Engineer: The target is an MmcQ/YjbR family DNA-binding protein from Bacteroidota: MIKFEEYQKMALSLAGATEQDHFDNPSFRVNNKIFGTYWEKDDKAMLRLSPEDQSVFCAYDENIFYPVKGKWGLQGATFVNLKLVKKKMFKDALNCAYNFMSKKSSPTAPKKKQSIR

The starting design is a 67-residue minibinder: QNFTPDEQFDLYMIMLNYFYKRGASEEVLDKAEKLLENRDFDGVRALAKENGLSVEEVDKIIKKFVQ

Computed backbone of the complex, before any changes:
């Protein structure tokens, strides 16, 4: 079982991690990109995992790790039941999400084609 | 205008969590996700109203990401 305060502490211990709260929806960000959020009503986290990592964690225990519905789940967004997950497993998943989103950072996409038409 | 994939994800997560916290069903969440994906923000406002949610708060969420 992971309380939100523990989750928050783990997330903010990661280099460059910040927290934003929009309309009582806490989010943890690296390079201003969400790697995790908290869904208070059911005491669950959402972690932006790679599809490969999602598959591994969901196979470990589908009652603990399960995909978000829709296209975001297909891209790796994963719910974590904070009432059931053990601290070591959650910390591993959290680090995976952080690392995935850190690497996904790219400079501003160069979409400005200057007069090449 | 500046509605990047990361901003789209932010809007989706904040809005879906907002609906979720107020008791929206899985079906309503799926509808909200598709409306957001299509940038049908009037549809999202209407969906909120149909489900007893605050249109004003939904509008505030949208305005943080869309001008």
């Amino acid at each position: 079982m992971i309380k939100f305060e523990e989750y928050q502490k783990m997330a903010l211990s990661l280099a460059g991690a910040t927290e934003q709260d929009h309309f009582d929806n806490p989010s943890f960000r690296v390079n201003n990109k969400i790697f995790g959020t908290y869904w208070e009503k059911d005491d669950k986290a959402m972690l932006r995992l790679s599809p490969e990592d999602q598959s591994v964690f969901c196979a470990y225990d589908e009652n603990i790790f399960y995909p978000v519905k829709g296209k975001w789940g297909l891209q790796g967004a994963t719910f974590v039941n904070l009432k059931l997950v053990k601290k070591k497993m959650f910390k591993d998943a959290l680090n995976c999400a952080y690392n995935f989103m850190s690497k996904k950072s790219s400079p501003t996409a160069p979409k400005k084609k200057q007069s090449i038409r | 205008q500046n509605f990047t994939p990361d901003e789209q994800f932010d809007l989706y997560m904040i809005m879906l969590n907002y609906f979720y916290k107020r008791g929206a069903s899985e079906e309503v969440l799926d509808k909200a996700e598709k409306l957001l994906e299509n940038r049908d923000f009037d549809g999202v406002r209407a969906l909120a109203k149909e489900n007893g949610l605050s249109v004003e708060e939904v509008d505030k969420i949208i305005k943080k990401f869309v001008q």

What does the site look like?

Analyst: Binder helix 1 lies across the target's strands, with Phe9 and Met13 on a largely hydrophobic surface that includes target Ile34, Trp39, Met46 and Trp72. Helix 2 reaches target Lys69 and Lys71, while helix 4 meets target His22 and Phe23. Every structure here is modelled, and every outcome is a prediction from that model, not a measurement.

Engineer: The first step is Glu26Asp, in helix 2. How does it fare?

Analyst: It is predicted to be tolerated. The shorter side chain loses the salt bridge to target Lys69, while binder Glu37 gains a hydrogen bond to the backbone of target Lys71. The bridge seems dispensable, and the start remains the running best.

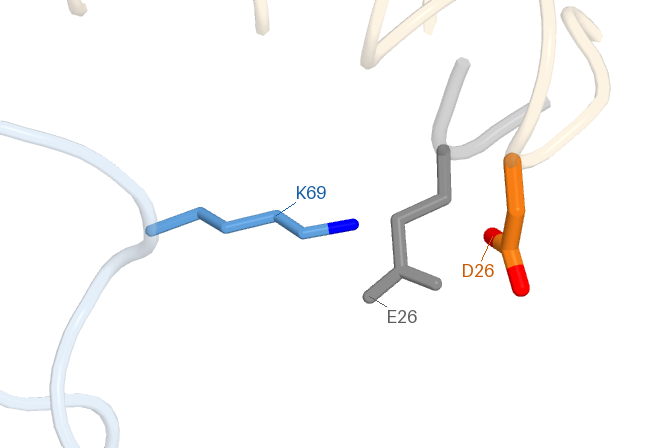
Glu26Asp beside target Lys69, with the old side chain in gray, the new one in orange and the target in blue. Each close-up shows one of several predicted models, with close polar atoms joined by dashes; the text follows the consensus of the predictions, so the two can differ.

Engineer: What about Asp10Tyr and Ile14Ser in helix 1, together with Glu57Asp in helix 4?

Analyst: That combination underperforms in silico and is dropped. Binder Asp10 pairs with target Arg29 and rests on Ile34, binder Ile14 meets target His22 and Asn25, and binder Glu57 has no stable partner. The variant cannot be placed reliably on the target, so its contacts are unknown and no single edit takes the blame.

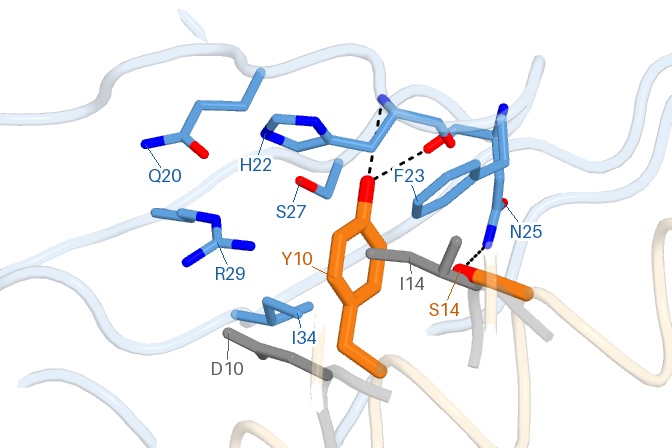
Asp10Tyr and Ile14Ser near target His22, Asn25, Arg29 and Ile34.

Engineer: And Asp10Phe alone?

Analyst: Predicted affinity decreases, again without a dependable binding pose. Phenylalanine cannot form the salt bridge to target Arg29, and it needs more room. Taken with the tyrosine variant, this suggests that an aromatic ring fits poorly here, so Asp10 stays.

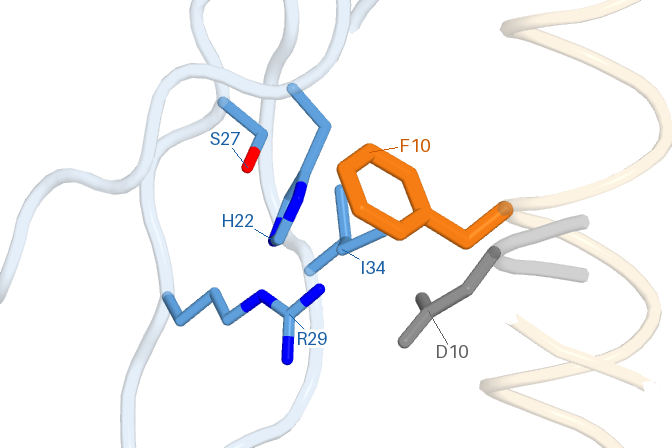
Asp10Phe with target His22, Ser27, Arg29 and Ile34.

Engineer: How does Ile14Val compare?

Analyst: It draws level in silico and is not carried forward. Valine leans on target Phe23, where isoleucine meets His22 and Asn25, and binder Phe65 picks up the contact with target His22. This patch appears able to rearrange around a smaller hydrophobic residue.

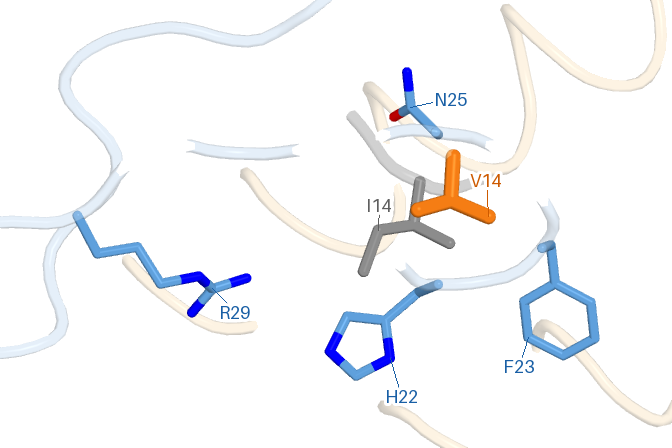
Ile14Val among target His22, Phe23, Asn25 and Arg29.

Engineer: What does Asp30Leu do in helix 2?

Analyst: Predicted affinity hardly moves. Aspartate only grazes target Lys69, whereas leucine lies against it, as lysine's hydrocarbon stem allows. The added packing brings no evident benefit, and the running best is unchanged.

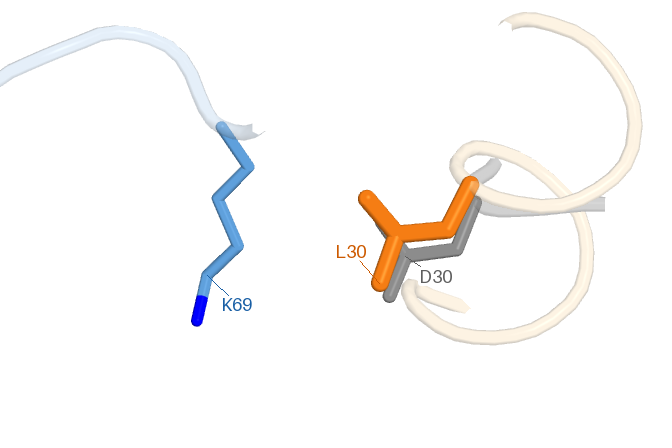
Asp30Leu next to target Lys69.

Engineer: And Ile61Trp, in helix 4?

Analyst: The edit is predicted to be tolerated, but is not kept. The large ring reaches target His22 as well as the original partner, Phe23. Binder Tyr18 gains contact with target Phe23 while binder Lys64 loses it, so gains and losses may cancel.

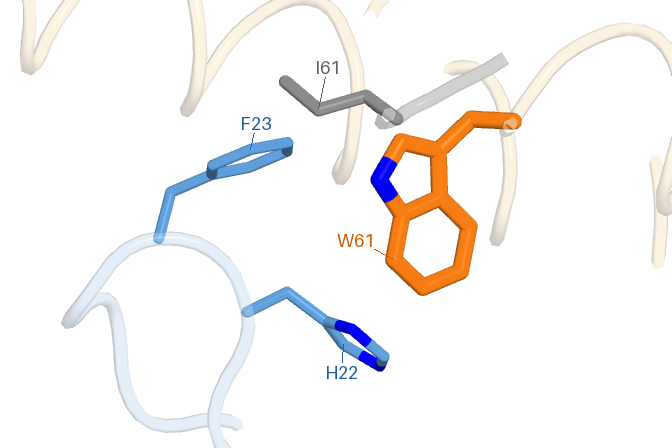
Ile61Trp with target His22 and Phe23.

Engineer: What happens with Tyr20Asn, in helix 1?

Analyst: Predicted affinity increases greatly, making this the running best. Tyrosine presses against target Trp39, Lys41 and Asp42. Asparagine keeps the Trp39 contact and the hydrogen bond to Asp42 with much less bulk, and binder Leu16 now reaches target Trp39 too. One inference is that the ring keeps the helix from seating closely.

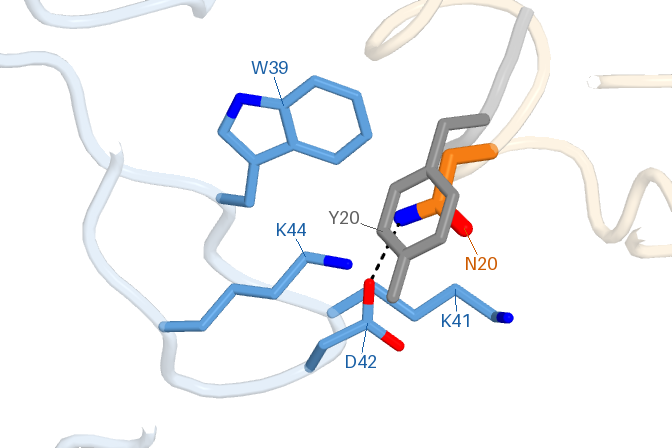
Tyr20Asn near target Trp39, Lys41 and Asp42.

Engineer: On that design, how does Glu26Gln do?

Analyst: It matches the running best in silico, so Glu26 stays. The salt bridge to target Lys69 gives way to a faint touch. As with aspartate, losing this charge pair appears to cost little.

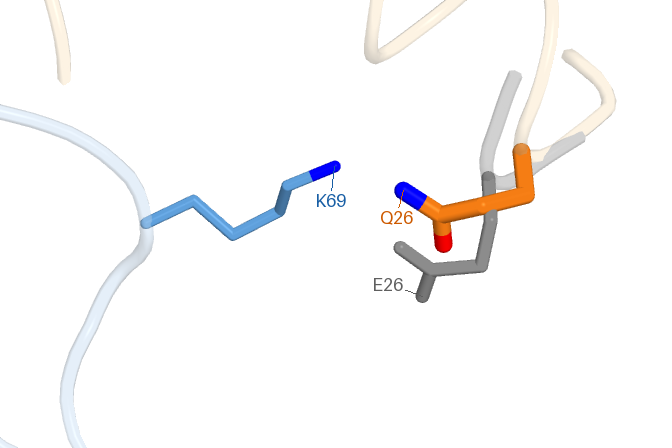
Glu26Gln beside target Lys69.

Engineer: What about Leu16Met, in helix 1?

Analyst: It is predicted to be advantageous and is carried forward. Both side chains rest on target Trp39, but contacts appear elsewhere: binder Met13, Leu29 and Glu33 reach target Phe79, Lys69 and Gly70, respectively. Binder Ile14 loses target His22. The flexible, unbranched methionine may let its neighbours settle against the target.

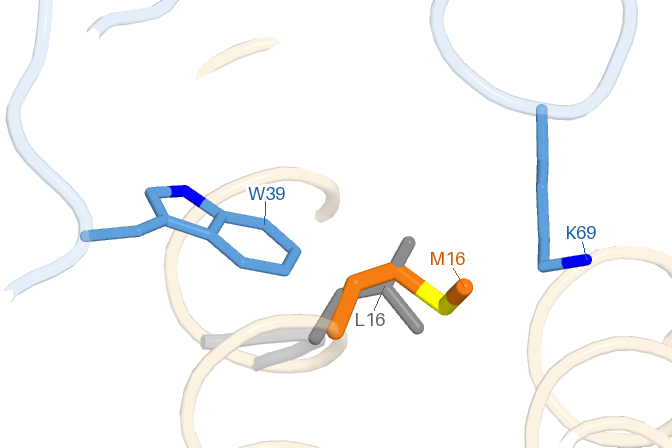
Leu16Met with target Trp39 and Lys69.

Engineer: And Glu33Ser, in helix 2?

Analyst: The variant outperforms the running best in silico and replaces it. Glutamate lies against target Lys69 and Gly70, which serine merely brushes. Meanwhile, binder Met13 gains target Val68, and binder Glu37 gains target Gly70. A small side chain plausibly relieves crowding here, even at the price of an acid beside a lysine.

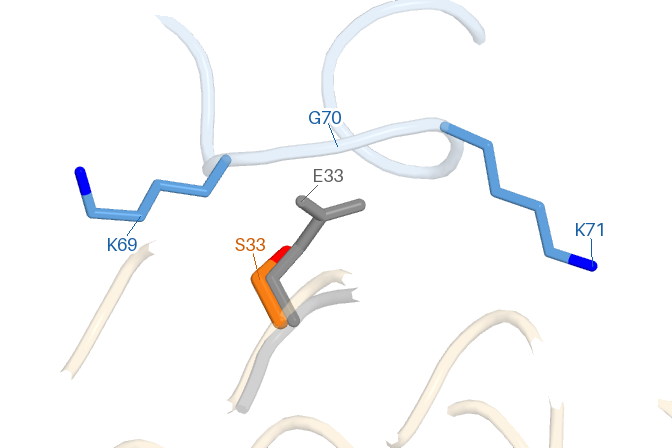
Glu33Ser alongside target Lys69, Gly70 and Lys71.

Engineer: How does Lys21Gln fare in helix 1?

Analyst: It is predicted to be damaging, so Lys21 stays. Lysine makes only glancing contact with target Phe23, Asp24, Asn25 and Lys41, and glutamine retains just the last. Such faint contacts explain little, though a positive charge near target Asp24 may help.

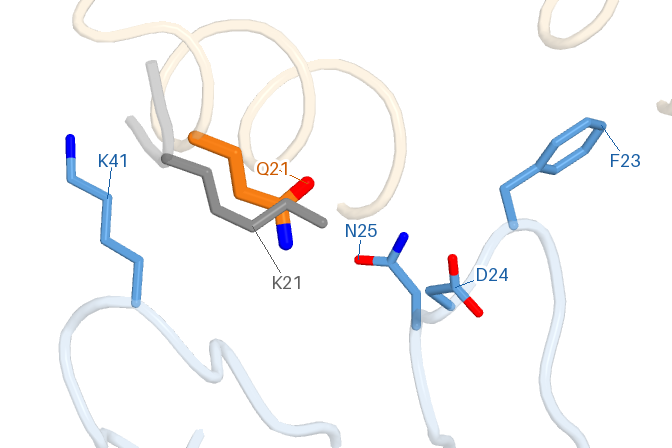
Lys21Gln near target Phe23, Asp24, Asn25 and Lys41.

Engineer: What does Tyr12Ala do, in the same helix?

Analyst: Predicted affinity stays about the same, and the running best stands. Alanine still touches target Trp72 but loses tyrosine's hydrogen bond to the backbone of target Lys69. The binder shifts, so that its Asp6 gains a salt bridge to target Lys104 while its Asp10 loses the one to target Arg29. The two arrangements seem comparable.

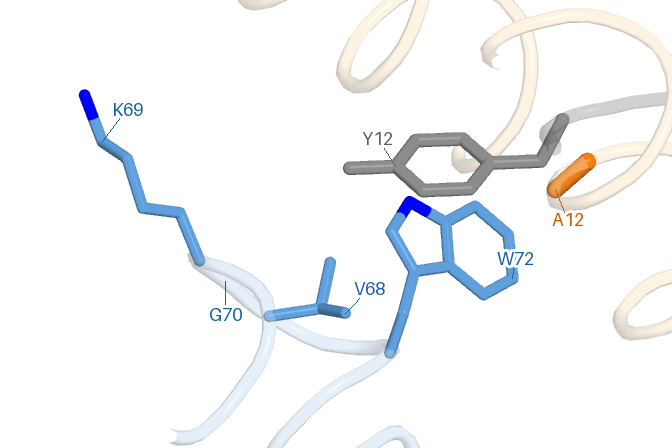
Tyr12Ala with target Val68, Lys69, Gly70 and Trp72.

Engineer: And next door, Met13Val?

Analyst: Predicted affinity decreases sharply, and the edit is dropped. Methionine reaches target Trp39, Met46, Val68 and Phe79, whereas valine meets only target Thr37. A short, branched side chain probably cannot fill this hydrophobic hollow, and valine is also less suited to a helix.

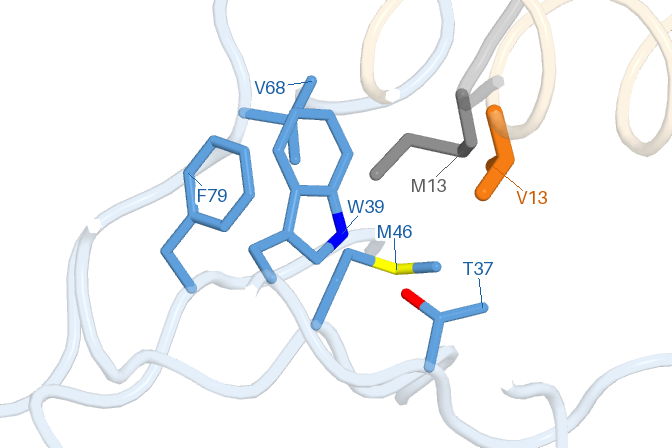
Met13Val among target Thr37, Trp39, Met46, Val68 and Phe79.

Engineer: What about Phe9Gln, one turn earlier?

Analyst: It is predicted to be severely damaging, so Phe9 stays. The ring sits among target Ile34, Met46, Arg48, Trp72 and Ala77. Glutamine keeps only Arg48 and Trp72, and the binder moves. A polar amide is likely a poor substitute in this largely nonpolar pocket.

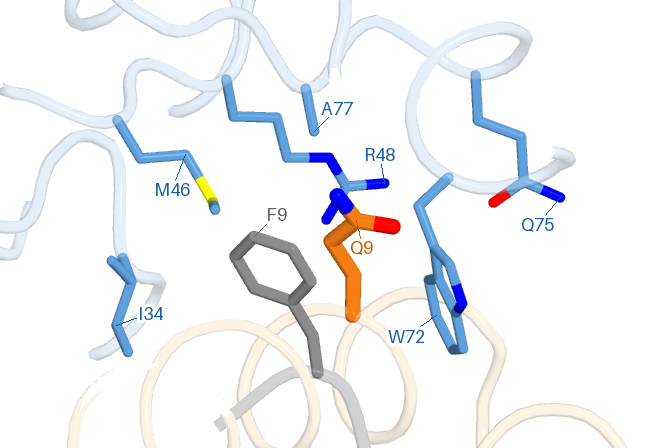
Phe9Gln with target Ile34, Met46, Arg48, Trp72 and Ala77.

Engineer: The next step combines Asn17Leu in helix 1 with Lys60Gln and Ile61Val in helix 4. What results?

Analyst: The trio underperforms in silico and is set aside. Leu17 trades asparagine's hydrogen bond to target Asn25 for packing against Asn25 and Thr37, still touching Trp39. Binder Gln60 and Val61 both meet target Phe23. The binder also repositions, drawing its Phe9 off target Ile34 and Met46. The lost hydrogen bond may matter, but the edits cannot be separated.

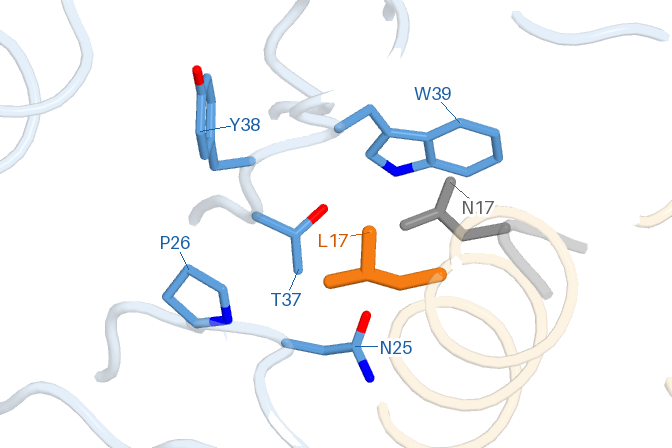
Asn17Leu near target Asn25, Thr37, Tyr38 and Trp39.

Engineer: How about Glu37Met, in helix 2?

Analyst: Predicted affinity decreases, so Glu37 stays. Methionine keeps the packing against target Gly70 and Lys71 and adds Trp72, but loses the hydrogen bond to the Lys71 backbone. Binder Asp6 also loses a salt bridge to target Arg48. The polar interactions seem worth more than the extra nonpolar contact.

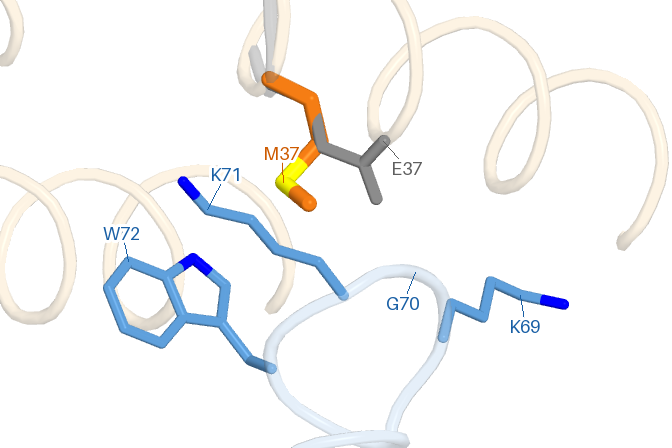
Glu37Met beside target Gly70, Lys71 and Trp72.

Engineer: What does Phe9Trp do?

Analyst: It underperforms in silico and is not kept. Tryptophan holds on to target Arg48, Trp72 and Ala77 and adds Gln75, but loses Ile34 and Met46. The binder shifts, and its Met13 leaves target Trp39 and Val68. Since glutamine fares worse still, the pocket appears to favor an aromatic ring, preferably of phenylalanine's size.

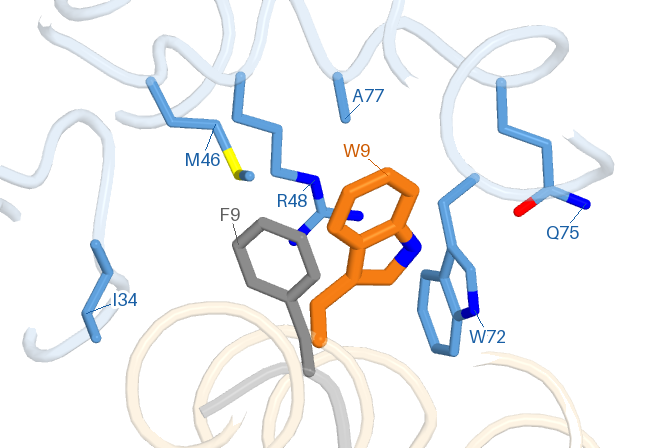
Phe9Trp with target Ile34, Met46, Arg48, Trp72, Gln75 and Ala77.

Engineer: And Glu7Asp and Tyr12Ala in helix 1, with Lys64Glu in helix 4?

Analyst: Together they are predicted to be advantageous, and all three enter the running best. Binder Lys64 rests on target His22 and Phe23, whereas Glu64 hydrogen-bonds to His22 and forms a salt bridge with target Arg29. Binder position 7 has no stable contact either way. Ala12 again keeps target Trp72 and loses the backbone hydrogen bond, and a shift again separates binder Asp10 from target Arg29. Because Tyr12Ala alone is neutral, a new partner for that arginine is a plausible explanation, though no variant isolates Lys64Glu.

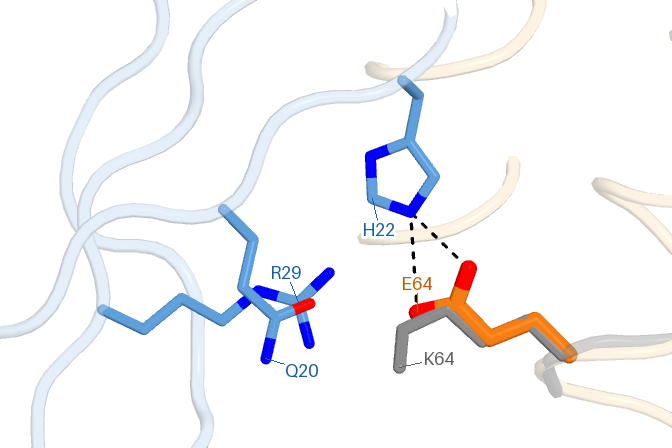
Lys64Glu near target Gln20, His22 and Arg29, with the old binder superimposed on the new pose.

Engineer: What about Gln8Ile, Ile14Thr and Tyr18Ile, all in helix 1?

Analyst: That set underperforms in silico by a wide margin and is dropped. Ile8 touches target Trp72, as glutamine does. Thr14 keeps target His22 but loses Ile34, while Ile18 adds target His22 and Asn25 to tyrosine's contact with Phe23. Weaker hydrophobic packing at position 14 may contribute, but the contacts do not clearly account for so large a drop.

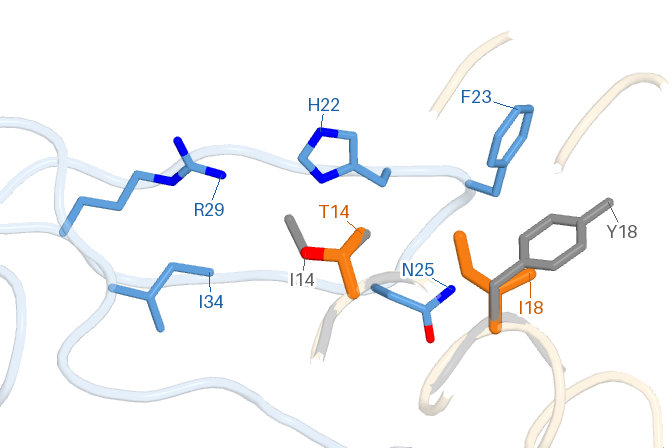
Ile14Thr and Tyr18Ile among target His22, Phe23, Asn25 and Ile34.

Engineer: Which design ranks highest overall?

Analyst: The one carrying Glu7Asp, Tyr12Ala, Leu16Met, Tyr20Asn, Glu33Ser and Lys64Glu. It far outperforms the start in silico, and its interface is modelled with confidence. Its sequence is: QNFTPDDQFDLAMIMMNYFNKRGASEEVLDKASKLLENRDFDGVRALAKENGLSVEEVDKIIKEFVQ

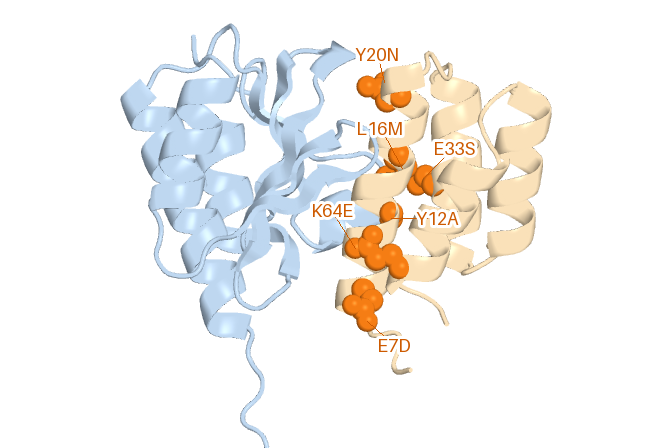
The whole final complex, with the target in pale blue, the binder in pale orange and the side chains that differ from the start as orange spheres.

Engineer: So what does this target want from a binder?

Analyst: The predictions favor a hydrophobic centre on helix 1, with phenylalanine at 9 and methionine at 13 against the surface around target Met46 and Trp72. Flexible methionine suits position 16. Position 14 accepts isoleucine or valine, while serine and threonine there appear only in losing combinations.

Around that centre, they favor compact polar residues: asparagine at 20 for target Asp42, and serine at 33, which hydrogen-bonds to target Trp72 in the final model. Binder Lys21, there paired with target Glu40, is worth keeping, as is binder Glu37 beside target Lys71. Asparagine at 17 and glutamate at 64, the latter facing target His22 and Arg29, have support only from combined edits. Positions 12, 26, 30 and 61 tolerate the single substitutions tried.

The predictions argue against an aromatic ring at 10, a polar or oversized residue at 9, a short branched one at 13, and uncharged replacements at 21 or 37. They also disfavor the bulkier side chains at 20 and 33, where smaller ones seem to let the rest of the interface fit better.